Scientist: The target is an ATP-binding protein from the Bacteroidota/Chlorobiota group: MKISRNISIRNRIEETVAVNNLVEETALEAGFLQKDVYDILIALDEILSNIVYYAYPNGKEGIIDIRIEMEGDDLTVSFIDEGIAFDPLAKADPDLAVPVEDREIGGLGIFIVKKLMNRVVYTREAGKNILVISKTKHGVNNGN

The starting nanobody, numbered sequentially along its chain, is: EVQLVESGGGLVQAGGSLRLSCVASGINIRISIMAWYRQPPGNERDWVATIVRGIELYADSVKGRFTVSRDNAKNTLYLQMNSLEPEDTATYYCWDRRHRIWGQGTLVTVSS

Predicted starting complex, target first:
């Protein structure tokens, strides 16, 4: 089975709902169990919210392109933006620029996404941040 | 719109228990990363506990005494606080990580 879908949003948190809906619909159509769909949505929200809040600093508006691909048993979601060089799963600098709620649990976003997904890869290339996550349909536990 | 409304605070003697609730609207807590924070009088907010998909994390100061949980059908987050100490006196806040949204807080006062 091959599925390929794309959506572009502005860096506004309310626009991420459309991405959630498209990814959920695609994962269900591809035959993922509801439990695994929840895992994908949690990882998606963590990554998107970090891109929305941090990739375009100082109130700058920007576009986030999301590509959703199903091939074989693997669902892959790619996040592409042209913001500053920013890995949305990197541990924030523990210094003073980070809100206290992000400092005290240190690296929770990375831990959660890696626990829930089979693959996570960040690249910075040609002025773009590219983050790729994937989940495999046939029962592979994501590092438990 | 996202709203978080905390309740259940009050005055309690040391050694006592309270259960705090946070009713959420505009989000689905089943797929959310939610946390409790507290702000002691005159101090900055401190992290208390985080819950996501059955994962529960606690600050060292509350481990073994506090339990975070949720009821997905009621879209409600809970904090069960046992063996309360005067140092637990604070305004307790519910927090949604995705939207960076705080509730209005509920005051817990623990008397000696």
């Amino acid at each position: 089975m091959k599925i390929s879908r794309n959506i572009s949003i502005r860096n506004r948190i309310e626009e991420t709902v459309a991405v959630n809906n498209l990814v959920e619909e695609t994962a269900l159509e591809a035959g993922f169990l509801q439990k695994d769909v929840y895992d994908i949505l949690i990882a998606l929200d963590e990554i998107l919210s970090n891109i929305v809040y941090y990739a375009y600093p100082n109130g700058k508006e920007g576009i986030i392109d999301i590509r959703i691909e199903m091939e074989g048993d693997d669902l892959t979601v790619s996040f592409i933006d042209e913001g500053i060089a920013f890995d949305p799963l990197a541990k924030a600098d523990p210094d003073l620029a980070v809100p206290v709620e992000d400092r005290e649990i240190g690296g929770l976003g990375i831990f959660i996404v890696k626990k829930l997904m089979n693959r996570v890869v960040y690249t910075r290339e040609a002025g773009k941040n590219i983050l790729v996550i994937s989940k495999t349909k046939h029962g592979v536990n994501n590092g438990n | 719109e996202v709203q978080l409304v905390e309740s259940g605070g009050g005055l309690v003697q040391a050694g006592g228990s309270l259960r705090l609730s946070c009713v959420a609207s505009g989000i689905n807590i089943r797929i959310s990363i939610m946390a409790w924070y507290r702000q002691p009088p005159g101090n900055e907010r401190d992290w208390v506990a985080t819950i996501v998909r059955g994962i529960e994390l606690y600050a060292d100061s509350v481990k073994g005494r506090f339990t975070v949980s949720r009821d997905n059908a009621k879209n409600t987050l809970y904090l069960q606080m046992n063996s309360l100490e005067p140092e637990d006196t604070a305004t307790y806040y519910c927090w949604d990580r995705r939207h960076r949204i705080w509730g209005q807080g509920t005051l817990v006062t623990v008397s000696s």

How does it sit?

Colleague: Mostly against helices. CDR1 and CDR2 cover target Tyr38, Ile42 and Ile112, CDR3 arginines pair with target Asp45 and Glu46, and the framework meets the target loop around Glu101. All structures and changes in binding here are computed, not measured.

Scientist: In CDR2, Arg53 pairs with target Asp39 and touches Ile42, near the like-charged Lys35. Where does R53Q stand relative to the start?

Colleague: About level in predicted binding, so the start remains the current lead. Glutamine keeps Ile42 and hydrogen-bonds to Asp39. Relief from Lys35 may offset the lost salt bridge.

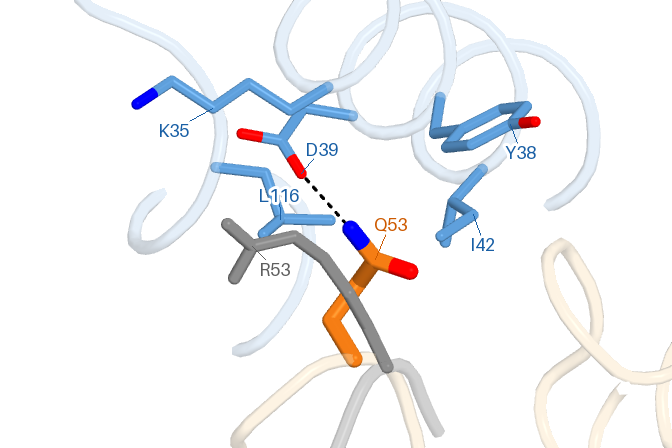
R53Q with target Lys35, Asp39 and Ile42; close-ups show old side chains in gray, new ones in orange and target residues in blue. Dashes in these pictures mark polar contacts in a single prediction; the text goes by what most predictions agree on, which may be fewer bonds.

Scientist: Asn28 has no steady partner, Ile55 touches target Phe111 and Lys115, and Arg100 meets target Asn50 and Tyr53. Does N28L/I55V/R100K compromise recognition?

Colleague: Yes, predicted recognition suffers. No reliable placement emerges, so contacts can't explain why.

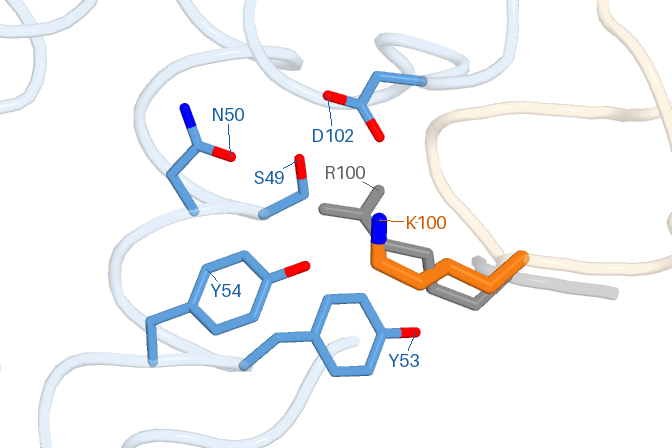
R100K with target Asn50, Tyr53 and Tyr54.

Scientist: How does R30V/R98K/R100K affect affinity? Arg30 rests on target Tyr38, Arg98 meets target Ile13, Thr16 and Asp45, and Arg100 is as before.

Colleague: Predicted affinity increases, making this the current lead. Val30 keeps Tyr38, Lys98 the Asp45 salt bridge, and Lys100 Tyr53. The nanobody shifts, bringing its Trp47 onto target Leu96. Smaller side chains may seat better, but no single substitution can be credited.

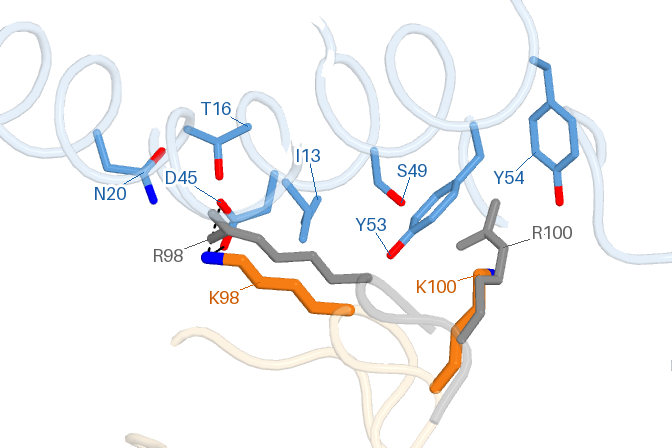
R98K/R100K with target Thr16, Asp45 and Tyr53.

Scientist: Ile55 now touches target Lys115, while His99 has no lasting contact. Is I55V/H99N an upgrade or a downgrade?

Colleague: A predicted downgrade. Val55 still reaches Lys115 and Asn99 finds no partner, leaving the loss unexplained.

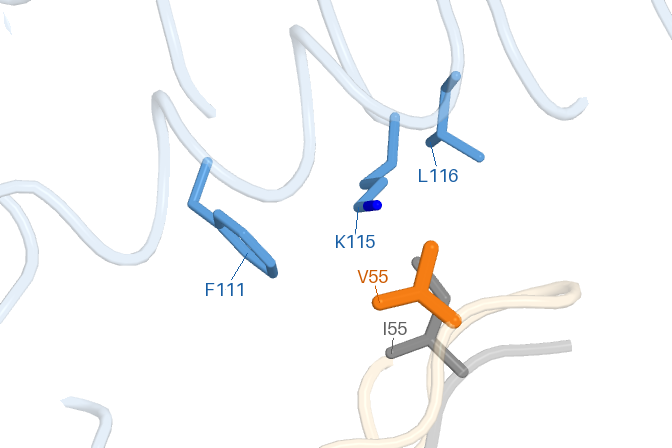
I55V with target Phe111, Lys115 and Leu116.

Scientist: Where does I29V/I55V stand? Ile29 has no steady partner, and Ile55 again starts on target Lys115.

Colleague: Behind the current lead in modelled binding. Val29 stays unengaged and Val55 loses Lys115. That may outweigh new contacts from Lys98's backbone to target Tyr53 and from Trp102 to target Glu101.

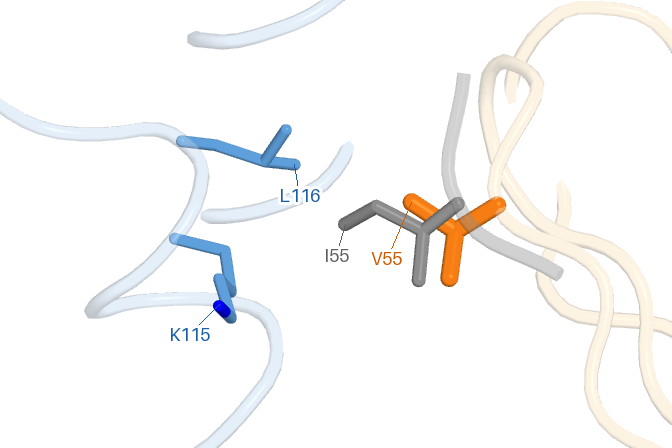
I55V with target Lys115 and Leu116.

Scientist: Does I55V/E56L/H99N compromise recognition? Of the old residues, only Ile55 holds a contact, with target Lys115.

Colleague: Yes, as predicted here, it does. The nanobody moves and Val55 touches target Ile112 and Lys115, while Leu56 and Asn99 stay unengaged. No clear cause shows.

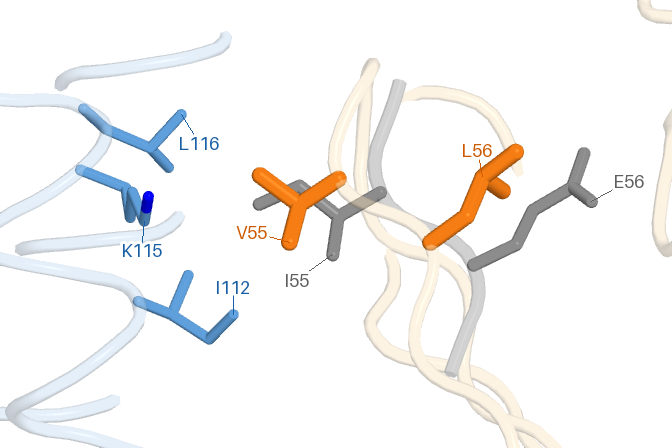
I55V/E56L with target Ile112, Lys115 and Leu116.

Scientist: Ile31 leans on target Tyr38. Arg53 now meets target Asp39, Tyr38, Ile42, Leu116 and the Lys35 backbone. What does I31Y/R53I do to affinity?

Colleague: Predicted affinity falls sharply, with no dependable binding geometry. Isoleucine can't hydrogen-bond to Asp39 as arginine and glutamine can, and tyrosine may crowd Tyr38. Either could be responsible.

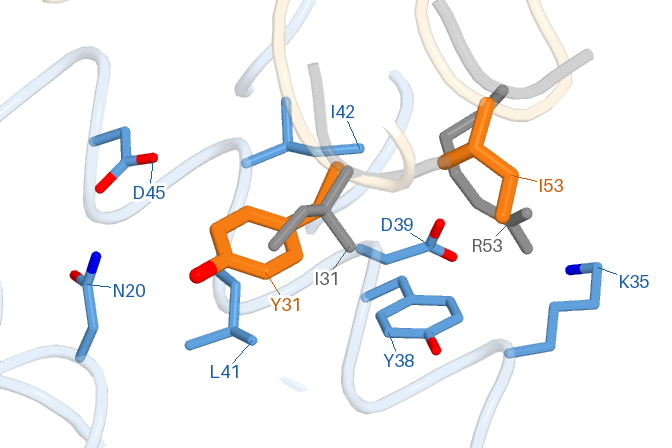
I31Y/R53I with target Tyr38, Asp39 and Ile42.

Scientist: Is N28L/I55V an upgrade or a downgrade? Asn28 lacks a partner, and Ile55 rests on target Lys115.

Colleague: A predicted upgrade, and now the current lead. Leu28 makes no steady contact and Val55 keeps Lys115. Elsewhere, Ile31 gains target Leu41, Tyr37 bonds to the target's Glu101 backbone, and Trp47 trades target Leu96 for Glu104. The benefit looks indirect and depends on context, since this pair lost ground alongside R100K on the starting design.

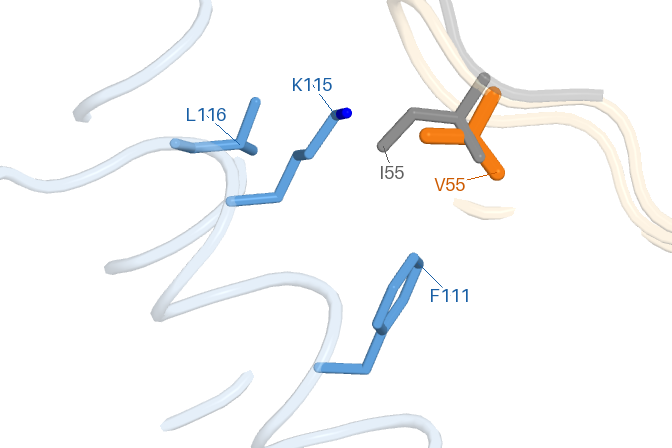
I55V with target Phe111, Lys115 and Leu116.

Scientist: Arg97 pairs with target Glu46 and touches Leu108, while Lys100 meets target Tyr53 and Tyr54. Where does R97D/K100R stand?

Colleague: Far behind in predicted binding. Asp97 puts a negative charge beside Glu46, Arg100 keeps Tyr53 and touches target Ile105 but loses Tyr54, and the nanobody shifts. Repulsion is the likeliest cause, though it isn't isolated.

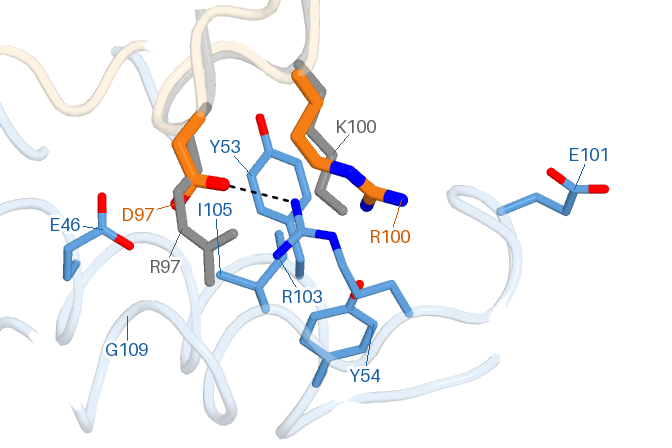
R97D/K100R with target Glu46, Tyr53 and Tyr54.

Scientist: Val52 sits against target Ile42 and Ile112. Does V52A compromise recognition?

Colleague: No, predicted recognition improves, and this becomes the current lead. Alanine only grazes Ile112 and His99 leaves target Ile13, but Thr50 reaches target Leu108. Removing bulk may let CDR2 settle against that helix.

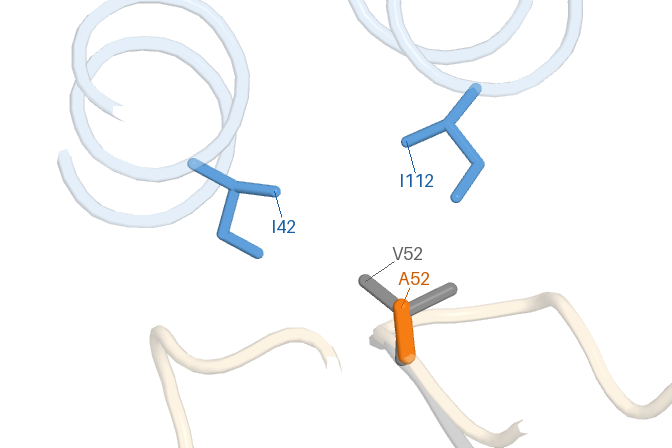
V52A with target Ile42 and Ile112.

Scientist: Val30 touches target Tyr38. Lys98 now pairs with target Asp45, touches Ile13, and hydrogen-bonds to Thr16, Asn20 and, through its backbone, Tyr53. How does V30I/K98R affect affinity?

Colleague: Predicted affinity drops steeply. Ile30 keeps Tyr38, and Arg98 keeps everything except Asn20. Arginine's broad tip may fit this polar site less well than lysine's, though Ile30 could contribute.

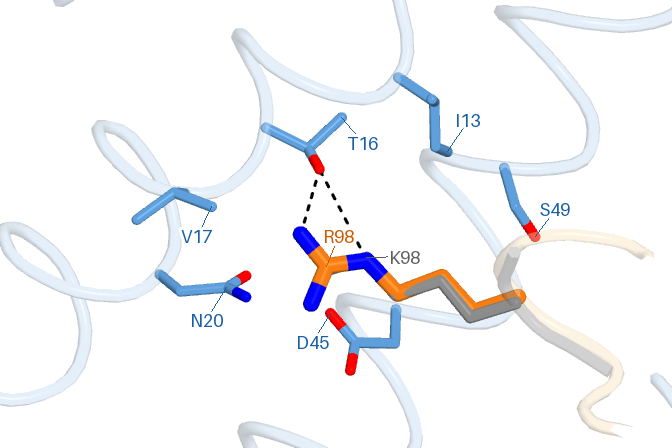
K98R with target Thr16, Asn20 and Asp45.

Scientist: And K98L alone, replacing that same lysine between target Thr16, Asn20 and Asp45: upgrade or downgrade?

Colleague: A large predicted downgrade. Leucine touches target Ile13, Asp45 and Ser49 and keeps the backbone bond, but loses the salt bridge and side-chain hydrogen bonds. Filling the space apparently can't replace that polar chemistry.

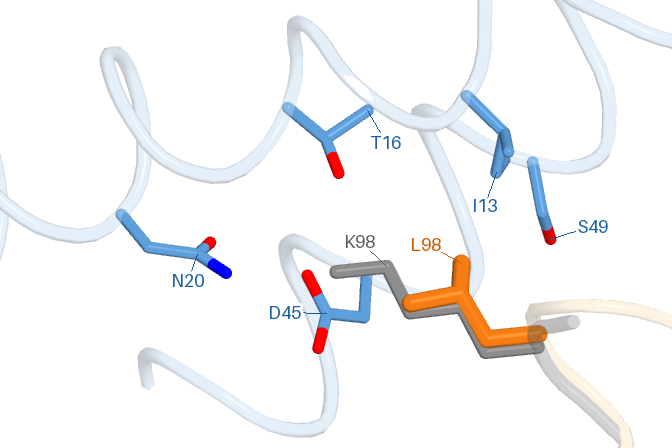
K98L with target Ile13, Asp45 and Ser49.

Scientist: Ile33 spans target Ile42, Glu46 and Ile112, and Lys98 holds the same polar site. Where does I33V/K98L stand?

Colleague: Far behind the current lead, by prediction. Val33 retains only Ile112, and Leu98 only Ile13 and Asp45. K98L is already costly alone, so valine's share is unclear.

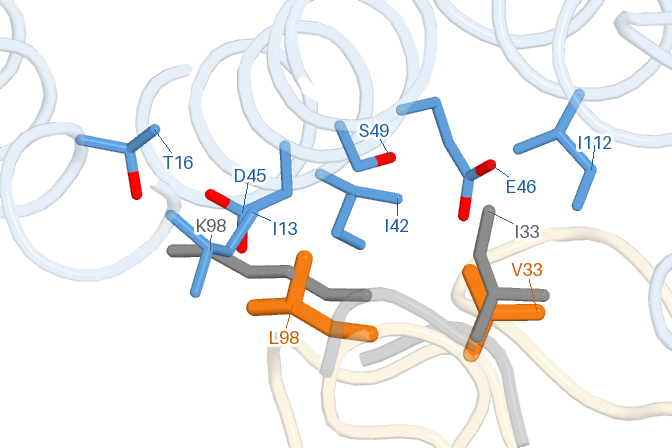
I33V/K98L with target Ile42, Asp45 and Ile112.

Scientist: Ala35 has no steady contact, and Lys98 pairs with target Asp45. Does A35K/K98D compromise recognition?

Colleague: Yes, severely in the prediction, which finds no convincing placement. Asp98 would presumably repel Asp45, and a lysine at nanobody position 35 may lack room.

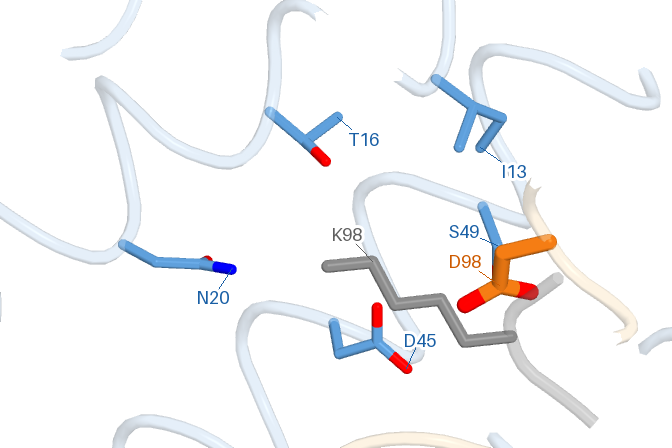
K98D with target Thr16, Asn20 and Asp45.

Scientist: Arg53 pairs with target Asp39 and touches Tyr38 and Ile42, while Leu57 just brushes target Ile105 and Leu108. What does R53K/L57V do to affinity?

Colleague: Predicted affinity rises, giving a new current lead. Lys53 keeps those contacts and bonds to the target's Lys35 backbone. Val57 settles on Leu108, Ala52 on target Ile112, and Tyr37 on target Val100. CDR2 seems to fit more snugly, though either substitution could drive that.

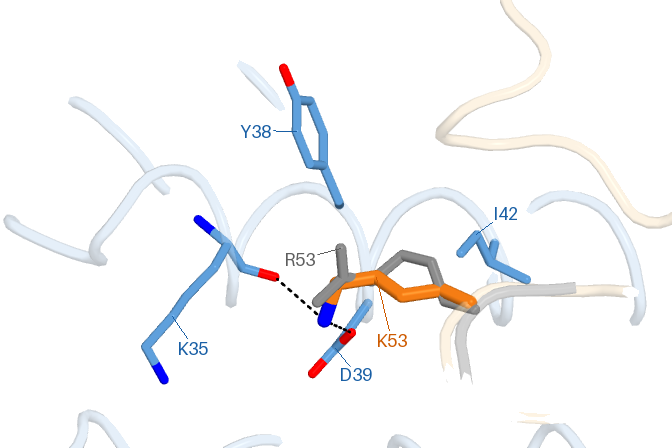
R53K with target Lys35, Tyr38, Asp39 and Ile42.

Scientist: Which design is best overall?

Colleague: That one, carrying N28L/R30V/V52A/R53K/I55V/L57V/R98K/R100K. It has a confidently modelled interface and is predicted to bind far better than the start: EVQLVESGGGLVQAGGSLRLSCVASGILIVISIMAWYRQPPGNERDWVATIAKGVEVYADSVKGRFTVSRDNAKNTLYLQMNSLEPEDTATYYCWDRKHKIWGQGTLVTVSS

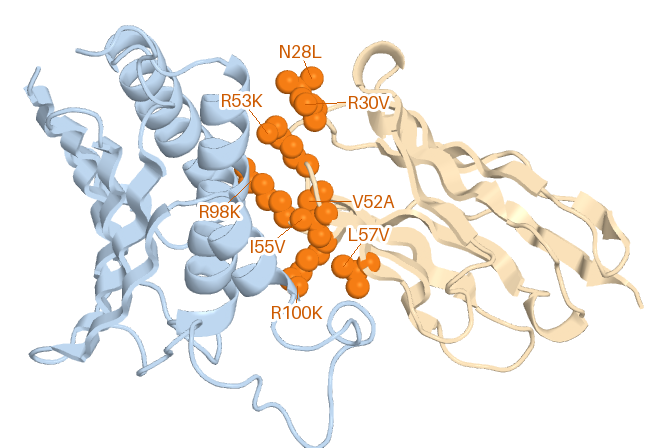
The final complex, with the target pale blue, the nanobody pale orange and side chains that differ from the start as orange spheres.

Scientist: What does this target want from a binder?

Colleague: The predictions favor positive charges facing its acidic helix: nanobody Lys53 at Asp39, Arg97 at Glu46, and Lys98 at Asp45, where it also bonds to Thr16 and Asn20. Neutral glutamine is tolerated at 53. Nanobody Lys100 meets target Tyr53, Tyr54 and Asp102.

Around these, they favor modest hydrophobic side chains. Nanobody Val30, Ile31 and Ile33 cover target Tyr38, Leu41 and Ile42, while Ala52, Val55 and Val57 lie along target Leu108, Ile112 and Lys115, although Val55's value depends on context. Framework aromatics Tyr37, Trp47, Trp95 and Trp102 hold the target's loop.

They disfavor leucine at nanobody position 98 and the extra bulk of valine at 52. With less certainty, because other substitutions came along, they also argue against aspartate at 97 or 98, arginine at 98, and tyrosine at 31 combined with isoleucine at 53.